User: The target is Ribonuclease P protein component 1, from Archaea.
Target sequence: MNVNKRKIKWLKRSALKHEIIGKRIEVIDSSCPHYVGIKGIVIDETKNTLKIRCEDGHDRIVPKRSCKFRMWINDEVFVEFNGIEINYRPHERITKSRWV
Starting nanobody sequence: QVQLQESGGGLVQAGGSLRLSCAASGNISSLKNVGWYRQAPGKERELVASISGSGSTYYADSVKGRFTISRDNAKNTVYLQMNSLKPEDTAVYYCAAIAGGGSLVIVAPDDFYDYWGQGTQVTVSS
Structures and outcomes alike are computed, not measured: the effect of each mutation is inferred from how a structure prediction model scores the interface. Residues are numbered sequentially along each chain. Take G101F + S103G + L104F, all in CDR3. In the baseline, G101 only comes near the target's R13 and W99, S103 hydrogen-bonds to its E85, and L104 sits against its L16, V79 and F81. Any binding benefit?

Advisor: Yes, a large predicted benefit, and this mutant becomes the baseline. F101 now lies against the target's L11, K12 and A15, and F104 against V79, F81, I86 and W99, while G103 gives up the hydrogen bond to E85. The likely reason is that larger aromatic side chains cover more of a greasy surface. The whole binder also shifts, so the three mutations can't be credited separately.

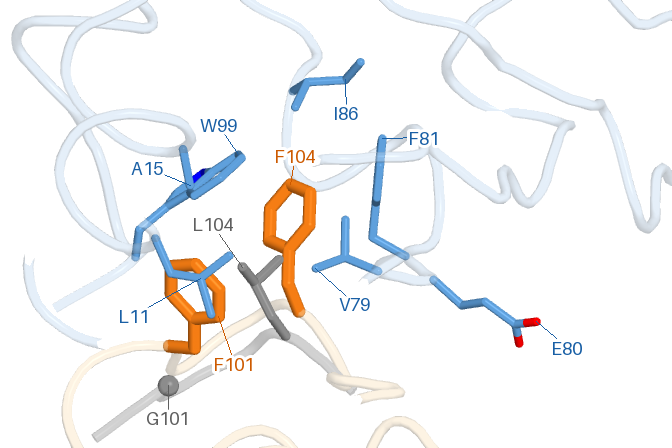
G101F and L104F beside target residues L11, A15, V79, E80, F81, I86 and W99; old side chains are gray, new ones orange and the target's residues blue. Throughout, dashed lines are the polar contacts of just the one model drawn; only those that persist from model to model count as bonds in the text.

User: Next, S54E + V107I + D111Y. S54, in CDR2, sits near the target's E85. In CDR3, V107 pairs backbone to backbone with F78 and rests on it, while D111 has a backbone hydrogen bond to N4 and a salt bridge with K7. What's the binding outcome?

Advisor: No meaningful shift is predicted, so the baseline stays. I107 keeps its pairing with F78 and also reaches E80. Y111 trades the K7 salt bridge for contact with I8 and E76, plus a hydrogen bond to E76. E54 puts a negative charge close to the target's negative E85, which may offset some of those gains.

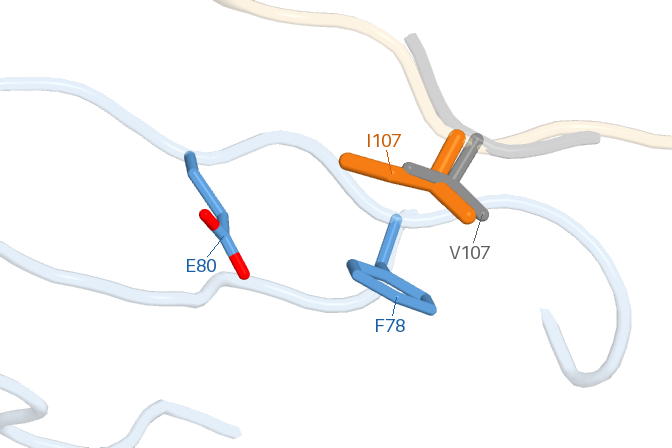
V107I beside target residues F78 and E80.

User: Is the S56V + Y58W + V107I mutant worse at binding than the baseline? S56 and Y58 are in CDR2, the first near the target's N82, the second against F78 and E80. V107 pairs with F78 as before.

Advisor: No, they're predicted to be comparable, and the baseline stays. V56 comes near K68, E80, F81 and N82 without gripping any of them. W58 keeps F78 but drops E80, and I107 repeats the valine's contacts. With so little gained at the interface, a flat result is unsurprising.

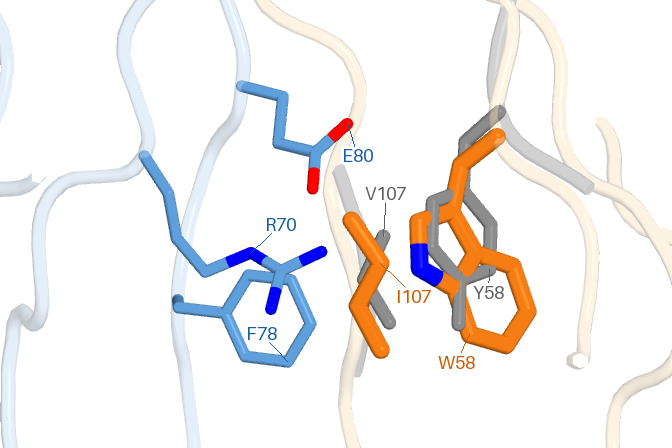
Y58W and V107I beside target residues R70, F78 and E80.

User: Does F101Q + F104S + P109R improve binding, or is it a liability? In CDR3, F101 covers the target's L11, K12 and A15, F104 covers V79, F81, I86 and W99, and P109 touches E76.

Advisor: It's predicted to be a serious liability, and the baseline stays. The model no longer settles on a trustworthy placement, so new contacts can't be read. Q101 and S104 are polar where two aromatic rings met mostly greasy residues, which probably hurts. The share due to P109R is unknown.

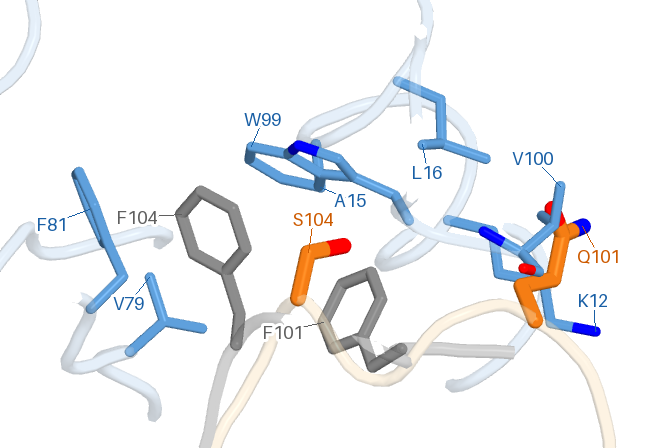
F101Q and F104S, laid onto the earlier design's pose, beside target residues K12, A15, L16, V79, F81, W99 and V100.

User: Now F101G + G103S + F104I. The two phenylalanines have the contacts just described, and G103 lies near the target's F81 and E85. Any binding benefit?

Advisor: None; it's a predicted liability, though a less severe one, and the baseline stays. S103 hydrogen-bonds to E85, but G101 has no side chain to cover L11 or A15, and I104 keeps V79 and W99 while losing F81 and I86. The binder shifts as well. Lost greasy contact probably outweighs the regained hydrogen bond.

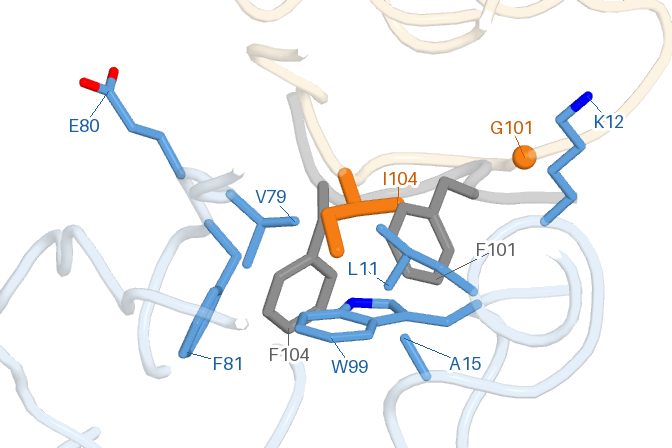
F101G and F104I beside target residues L11, K12, A15, V79, E80, F81 and W99.

User: What's the binding outcome of G100S + I106W + D114S? All are in CDR3: G100 is near the target's K12 and V100, I106 is against L11, and D114 is near N4, K5 and I8.

Advisor: A large predicted reduction; the baseline stays. The predicted complex is too uncertain to show what the new side chains touch. Tryptophan is much bulkier than isoleucine and may not fit at 106, but nothing here separates the three mutations.

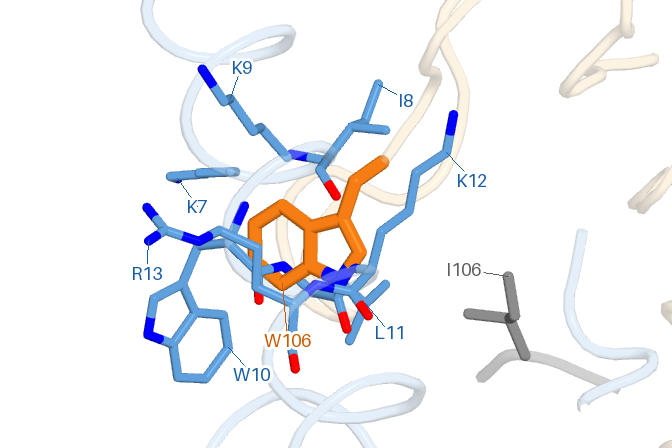
I106W, laid onto the earlier design's pose, beside target residues K7, I8, K9, W10, L11, K12 and R13.

User: Is the G102S + F104H + P109H mutant worse at binding than the baseline? G102 is near the target's W99, F104 covers V79, F81, I86 and W99, and P109 meets E76.

Advisor: Yes, far worse by prediction, and the baseline stays. No dependable interface remains to inspect. Histidine is aromatic but more polar than phenylalanine, so H104 probably suits the greasy surroundings poorly. G102S and P109H may contribute too.

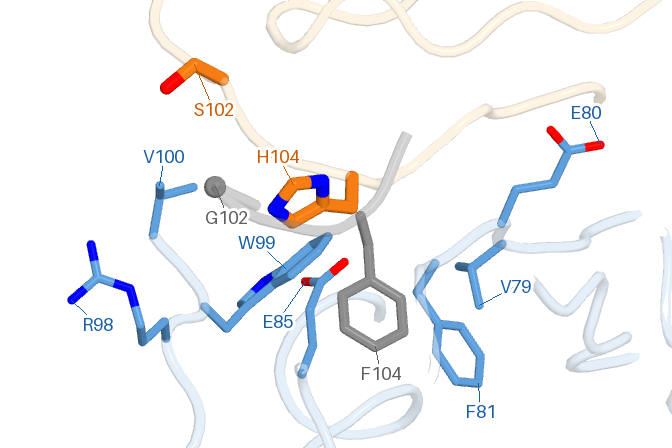
G102S and F104H beside target residues V79, E80, F81, E85, R98, W99 and V100.

User: Does G100D + G103T + D114E improve binding, or is it a liability? G100 is near the target's K12 and V100, G103 near F81 and E85, and D114 near N4, K5 and I8.

Advisor: A major liability, the predictions say, so the baseline stays. Again the binder's placement is unreliable. D114E keeps the negative charge, so charge alone doesn't explain the loss. Side chains added at two glycines may crowd the loop, but that is only an inference.

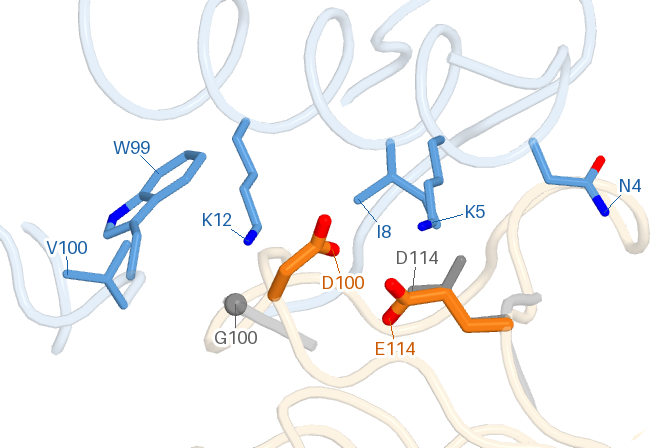
G100D and D114E, laid onto the earlier design's pose, beside target residues N4, K5, I8, K12, W99 and V100.

User: Now S56V + Y58W + D111Y. S56 is near the target's N82, Y58 is against F78 and E80, and D111 has its backbone hydrogen bond to N4 and salt bridge with K7. Any binding benefit?

Advisor: Yes, a predicted benefit, and this mutant is the new baseline. Y111 lies against I8 and E76 and hydrogen-bonds to E76. Nearby, F112 gains K12, and D114 forms a salt bridge with K12. An aromatic residue that can also hydrogen-bond seems to suit this mixed spot. Still, D111Y and the CDR2 pair were each neutral in other company, so the gain may depend on the combination.

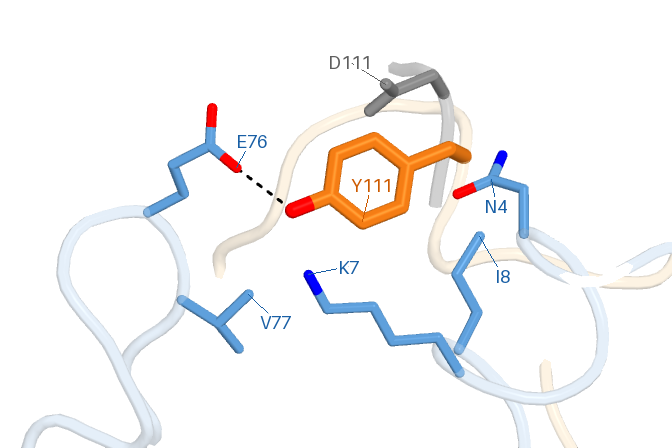
D111Y beside target residues N4, K7, I8, E76 and V77.

User: What's the binding outcome of I98W + V107I + D114S? In CDR3, I98 rests on the target's K12, V107 pairs with F78, and D114 now has its salt bridge with K12.

Advisor: A large predicted reduction, so the baseline stays. W98 reaches both I8 and K12, and I107 adds E80 to its F78 contacts. But uncharged S114 can't form the salt bridge, and Y111 loses its packing against I8 and E76. Those losses probably matter more than the added bulk.

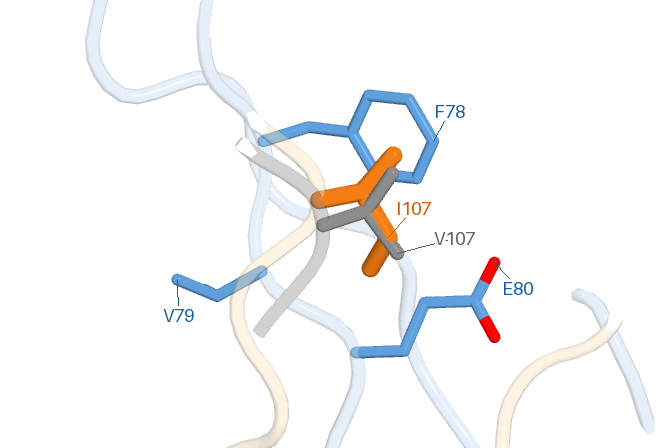
V107I beside target residues F78, V79 and E80.

User: Is the V56L + I98E + F112N mutant worse at binding than the baseline? V56 is near the target's K68, E80 and N82, and I98 is on K12. F112 covers L11, K12 and V77, with a backbone hydrogen bond to K12.

Advisor: Yes, far worse in the predictions; the baseline stays. L56 makes firmer contact with K68, E80 and F81, and E98 gains a salt bridge with K12. However, N112 only comes near K5 and K12, the binder shifts, and Y111 loses E76. Small, polar asparagine is probably a poor substitute for phenylalanine's greasy surface.

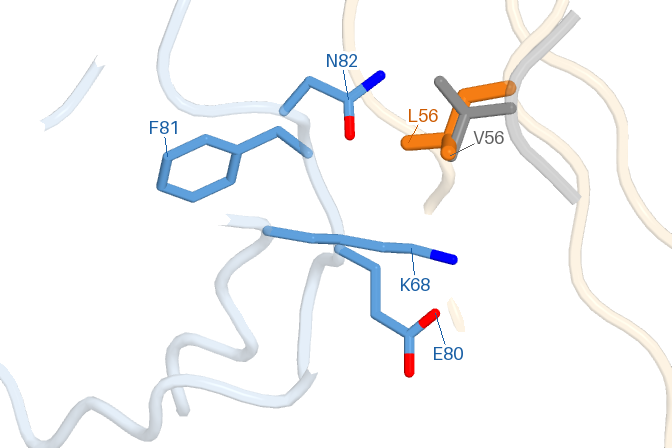
V56L beside target residues K68, E80, F81 and N82.

User: Does I28L + K32V + V107I improve binding, or is it a liability? I28 and K32 are in CDR1; I28 has no steady target contact, and K32 lies against the target's V100. V107 pairs with F78.

Advisor: It's predicted to improve binding, and it becomes the baseline. The contacts don't explain why: L28 and V32 have no steady contact with the target, I107 keeps the valine's contacts, and F112 even loses its backbone hydrogen bond to K12. No single mutation can take the credit.

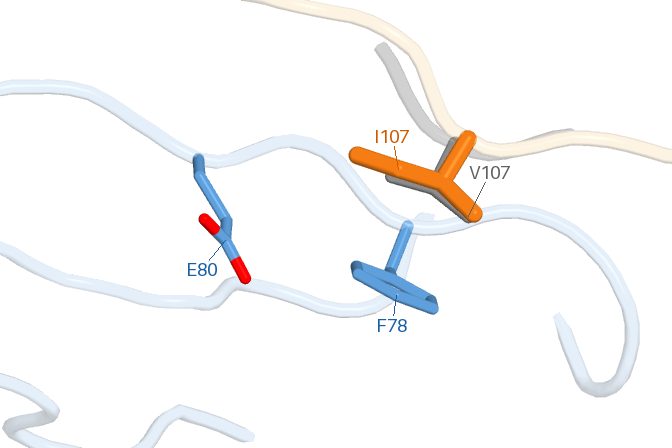
V107I beside target residues F78 and E80.

User: Now T57Y + G100Y + D114Q. T57, in CDR2, is near the target's K68, G100 is near R98 and V100, and D114 has its salt bridge with K12. Any binding benefit?

Advisor: None; a severe liability is predicted, and the baseline stays. The interface can't be modelled with confidence. Glutamine is uncharged, so it can't replace aspartate's salt bridge, and two added tyrosines may not fit. How much each contributes is unknown.

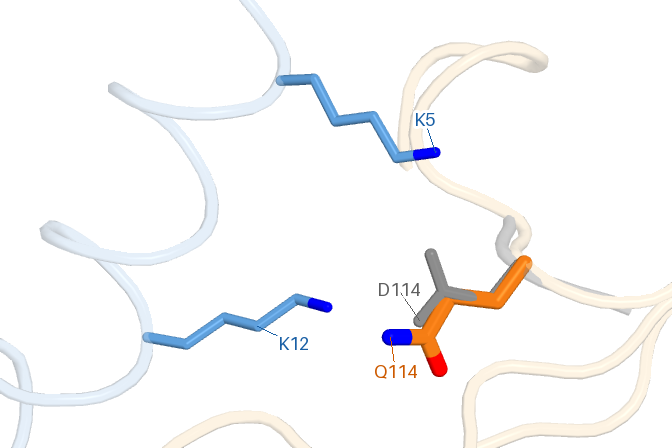
D114Q, laid onto the earlier design's pose, beside target residues K5 and K12.

User: What's the binding outcome of F104I + I107V + Y111K? F104 covers the target's V79, F81, E85 and W99, I107 pairs with F78, and Y111 touches I8 and E76, with a hydrogen bond to E76.

Advisor: A large predicted reduction; the baseline stays. I104 touches L16, V79 and W99 but loses F81 and E85. V107 keeps its pairing. K111 gains a salt bridge with E76 but loses I8, and F112 loses K12. The new charge pair apparently doesn't make up for the lost aromatic contact.

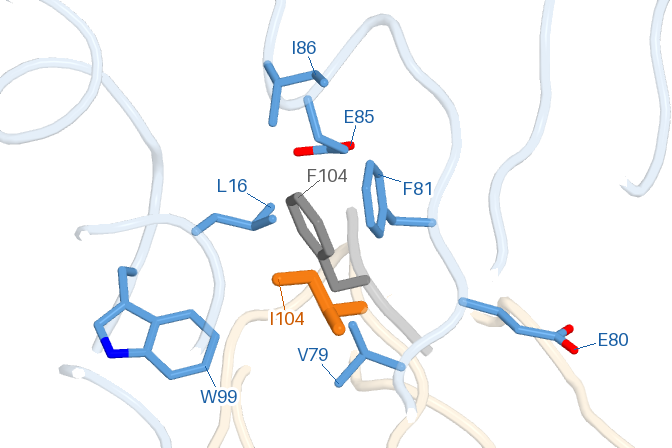
F104I beside target residues L16, V79, E80, F81, E85, I86 and W99.

User: Is the G102N + P109T + F112Y mutant worse at binding than the baseline? G102 is near the target's R98, P109 meets E76, and F112 covers I8, K12 and V77.

Advisor: Yes, far worse by prediction, so the baseline stays. There's no trustworthy pose to read. Y112 keeps a ring but adds a polar hydroxyl, perhaps unwelcome beside I8 and V77. The other two mutations could equally be responsible.

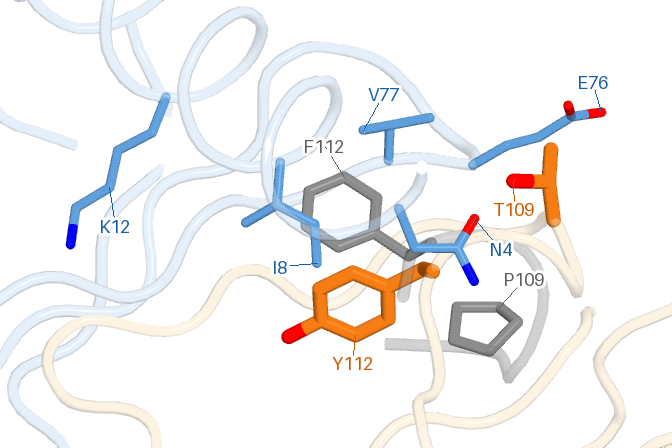
P109T and F112Y beside target residues N4, I8, K12, E76 and V77.

User: Does G100K + I106T + F112E improve binding, or is it a liability? G100 is near the target's R98 and V100, I106 near V77, F78 and V79, and F112 covers I8, K12 and V77.

Advisor: A heavy liability, as modelled, and the baseline stays. The placement is lost. K100 brings positive charge near R98, and E112 puts a charge beside greasy I8 and V77; either could hurt, even with K12 close to E112.

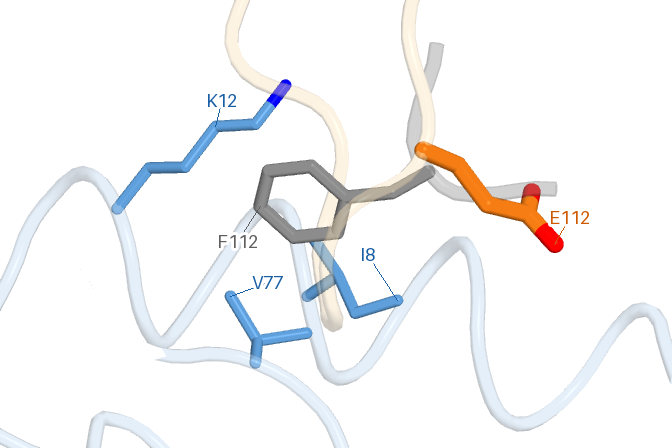
F112E, laid onto the earlier design's pose, beside target residues I8, K12 and V77.

User: Now I106W + A108L + Y111E. I106 is near the target's V77, F78 and V79, A108 rests on V77, and Y111 holds I8 and E76. Any binding benefit?

Advisor: No, a large loss is predicted, and the baseline stays. The model gives no dependable contacts. E111 would place a negative charge near E76, a likely source of repulsion, while W106 and L108 add bulk that may not fit.

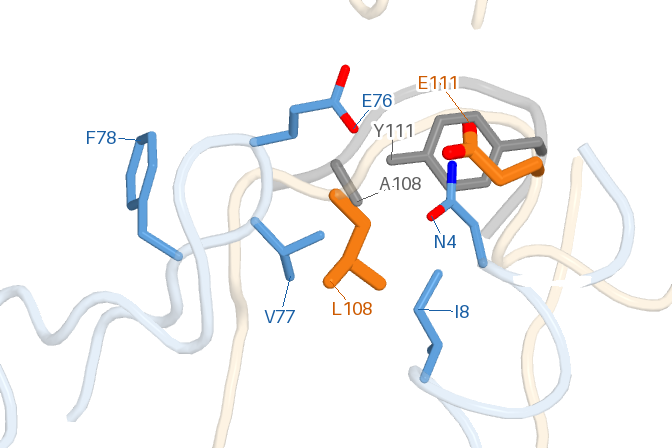
A108L and Y111E, laid onto the earlier design's pose, beside target residues N4, I8, E76, V77 and F78.

User: What's the binding outcome of F104Y + I107M + P109N? F104 covers the target's V79, F81, E85 and W99, I107 pairs with F78, and P109 meets E76.

Advisor: A large predicted reduction; the baseline stays. The pose is too uncertain to interpret. Y104 is still aromatic, but its hydroxyl may sit badly among greasy neighbors. I107M and P109N remain possible causes.

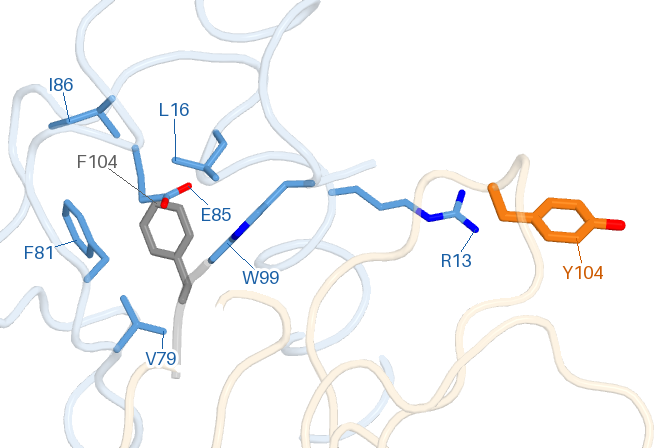
F104Y, laid onto the earlier design's pose, beside target residues R13, L16, V79, F81, E85, I86 and W99.

User: Is the F104L + Y111S + D114Y mutant worse at binding than the baseline? F104 and Y111 have the contacts already described, and D114 has its salt bridge with K12.

Advisor: Yes, far worse by prediction, and the baseline stays. No reliable interface survives. L104 lacks the aromatic ring, S111 is too small to replace tyrosine's contacts, and Y114 has no negative charge for K12. Any of these could contribute.

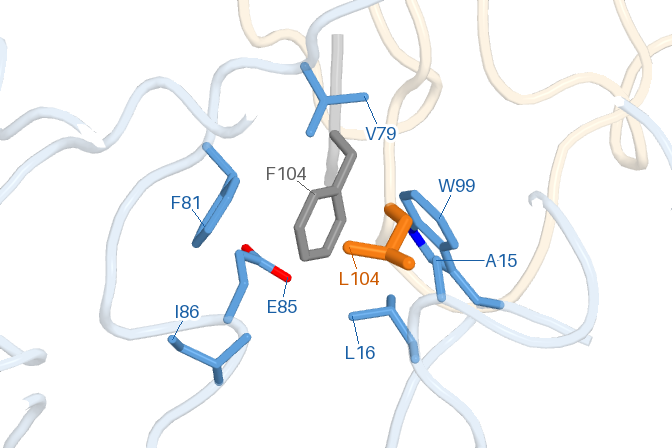
F104L, laid onto the earlier design's pose, beside target residues A15, L16, V79, F81, E85, I86 and W99.

User: Which design is the overall best?

Advisor: The I28L + K32V + V107I mutant, which also carries the mutations from the two earlier improvements. It is predicted to be far better than the start, though whether it really binds is unknown.
Final sequence: QVQLQESGGGLVQAGGSLRLSCAASGNLSSLVNVGWYRQAPGKERELVASISGSGVTWYADSVKGRFTISRDNAKNTVYLQMNSLKPEDTAVYYCAAIAGFGGFVIIAPDYFYDYWGQGTQVTVSS

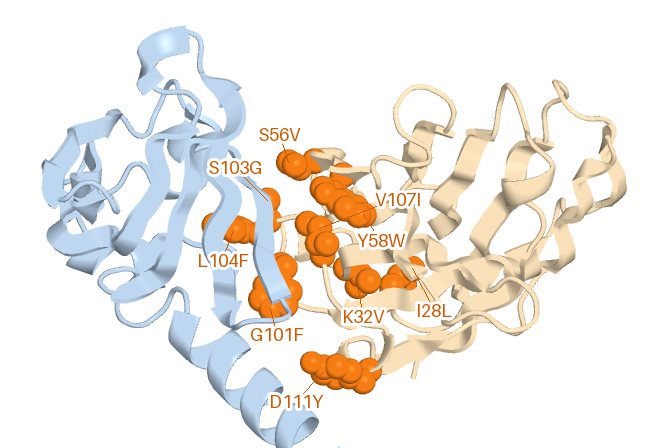
The whole final complex, with the target pale blue, the binder pale orange, and side chains that differ from the start shown as orange spheres.

User: So what does this target want from a binder?

Advisor: The predictions favor a CDR3 that carries most of the interface. Position 104 favors phenylalanine against V79, F81, E85 and W99; mutants with leucine, isoleucine, tyrosine, histidine or serine there all fare worse. Position 101 favors a large greasy side chain by K12, and position 112 favors phenylalanine over I8, K12 and V77. Tyrosine suits 111, where it meets I8 and hydrogen-bonds to E76. Aspartate suits 114, facing K12; even the glutamate mutant fails, though in company with other mutations.

Position 107 accepts valine or isoleucine, whose backbone pairs with F78. In CDR2, W58 also rests on F78, but its own value is unproven.

The predictions advise against polar or charged replacements at 101, 104 and 112, and against losing P109 beside E76. They also caution against adding side chains at G100 and G102 or bulk at 106. Every mutant combines three mutations, so these are well-supported suspicions, not isolated effects.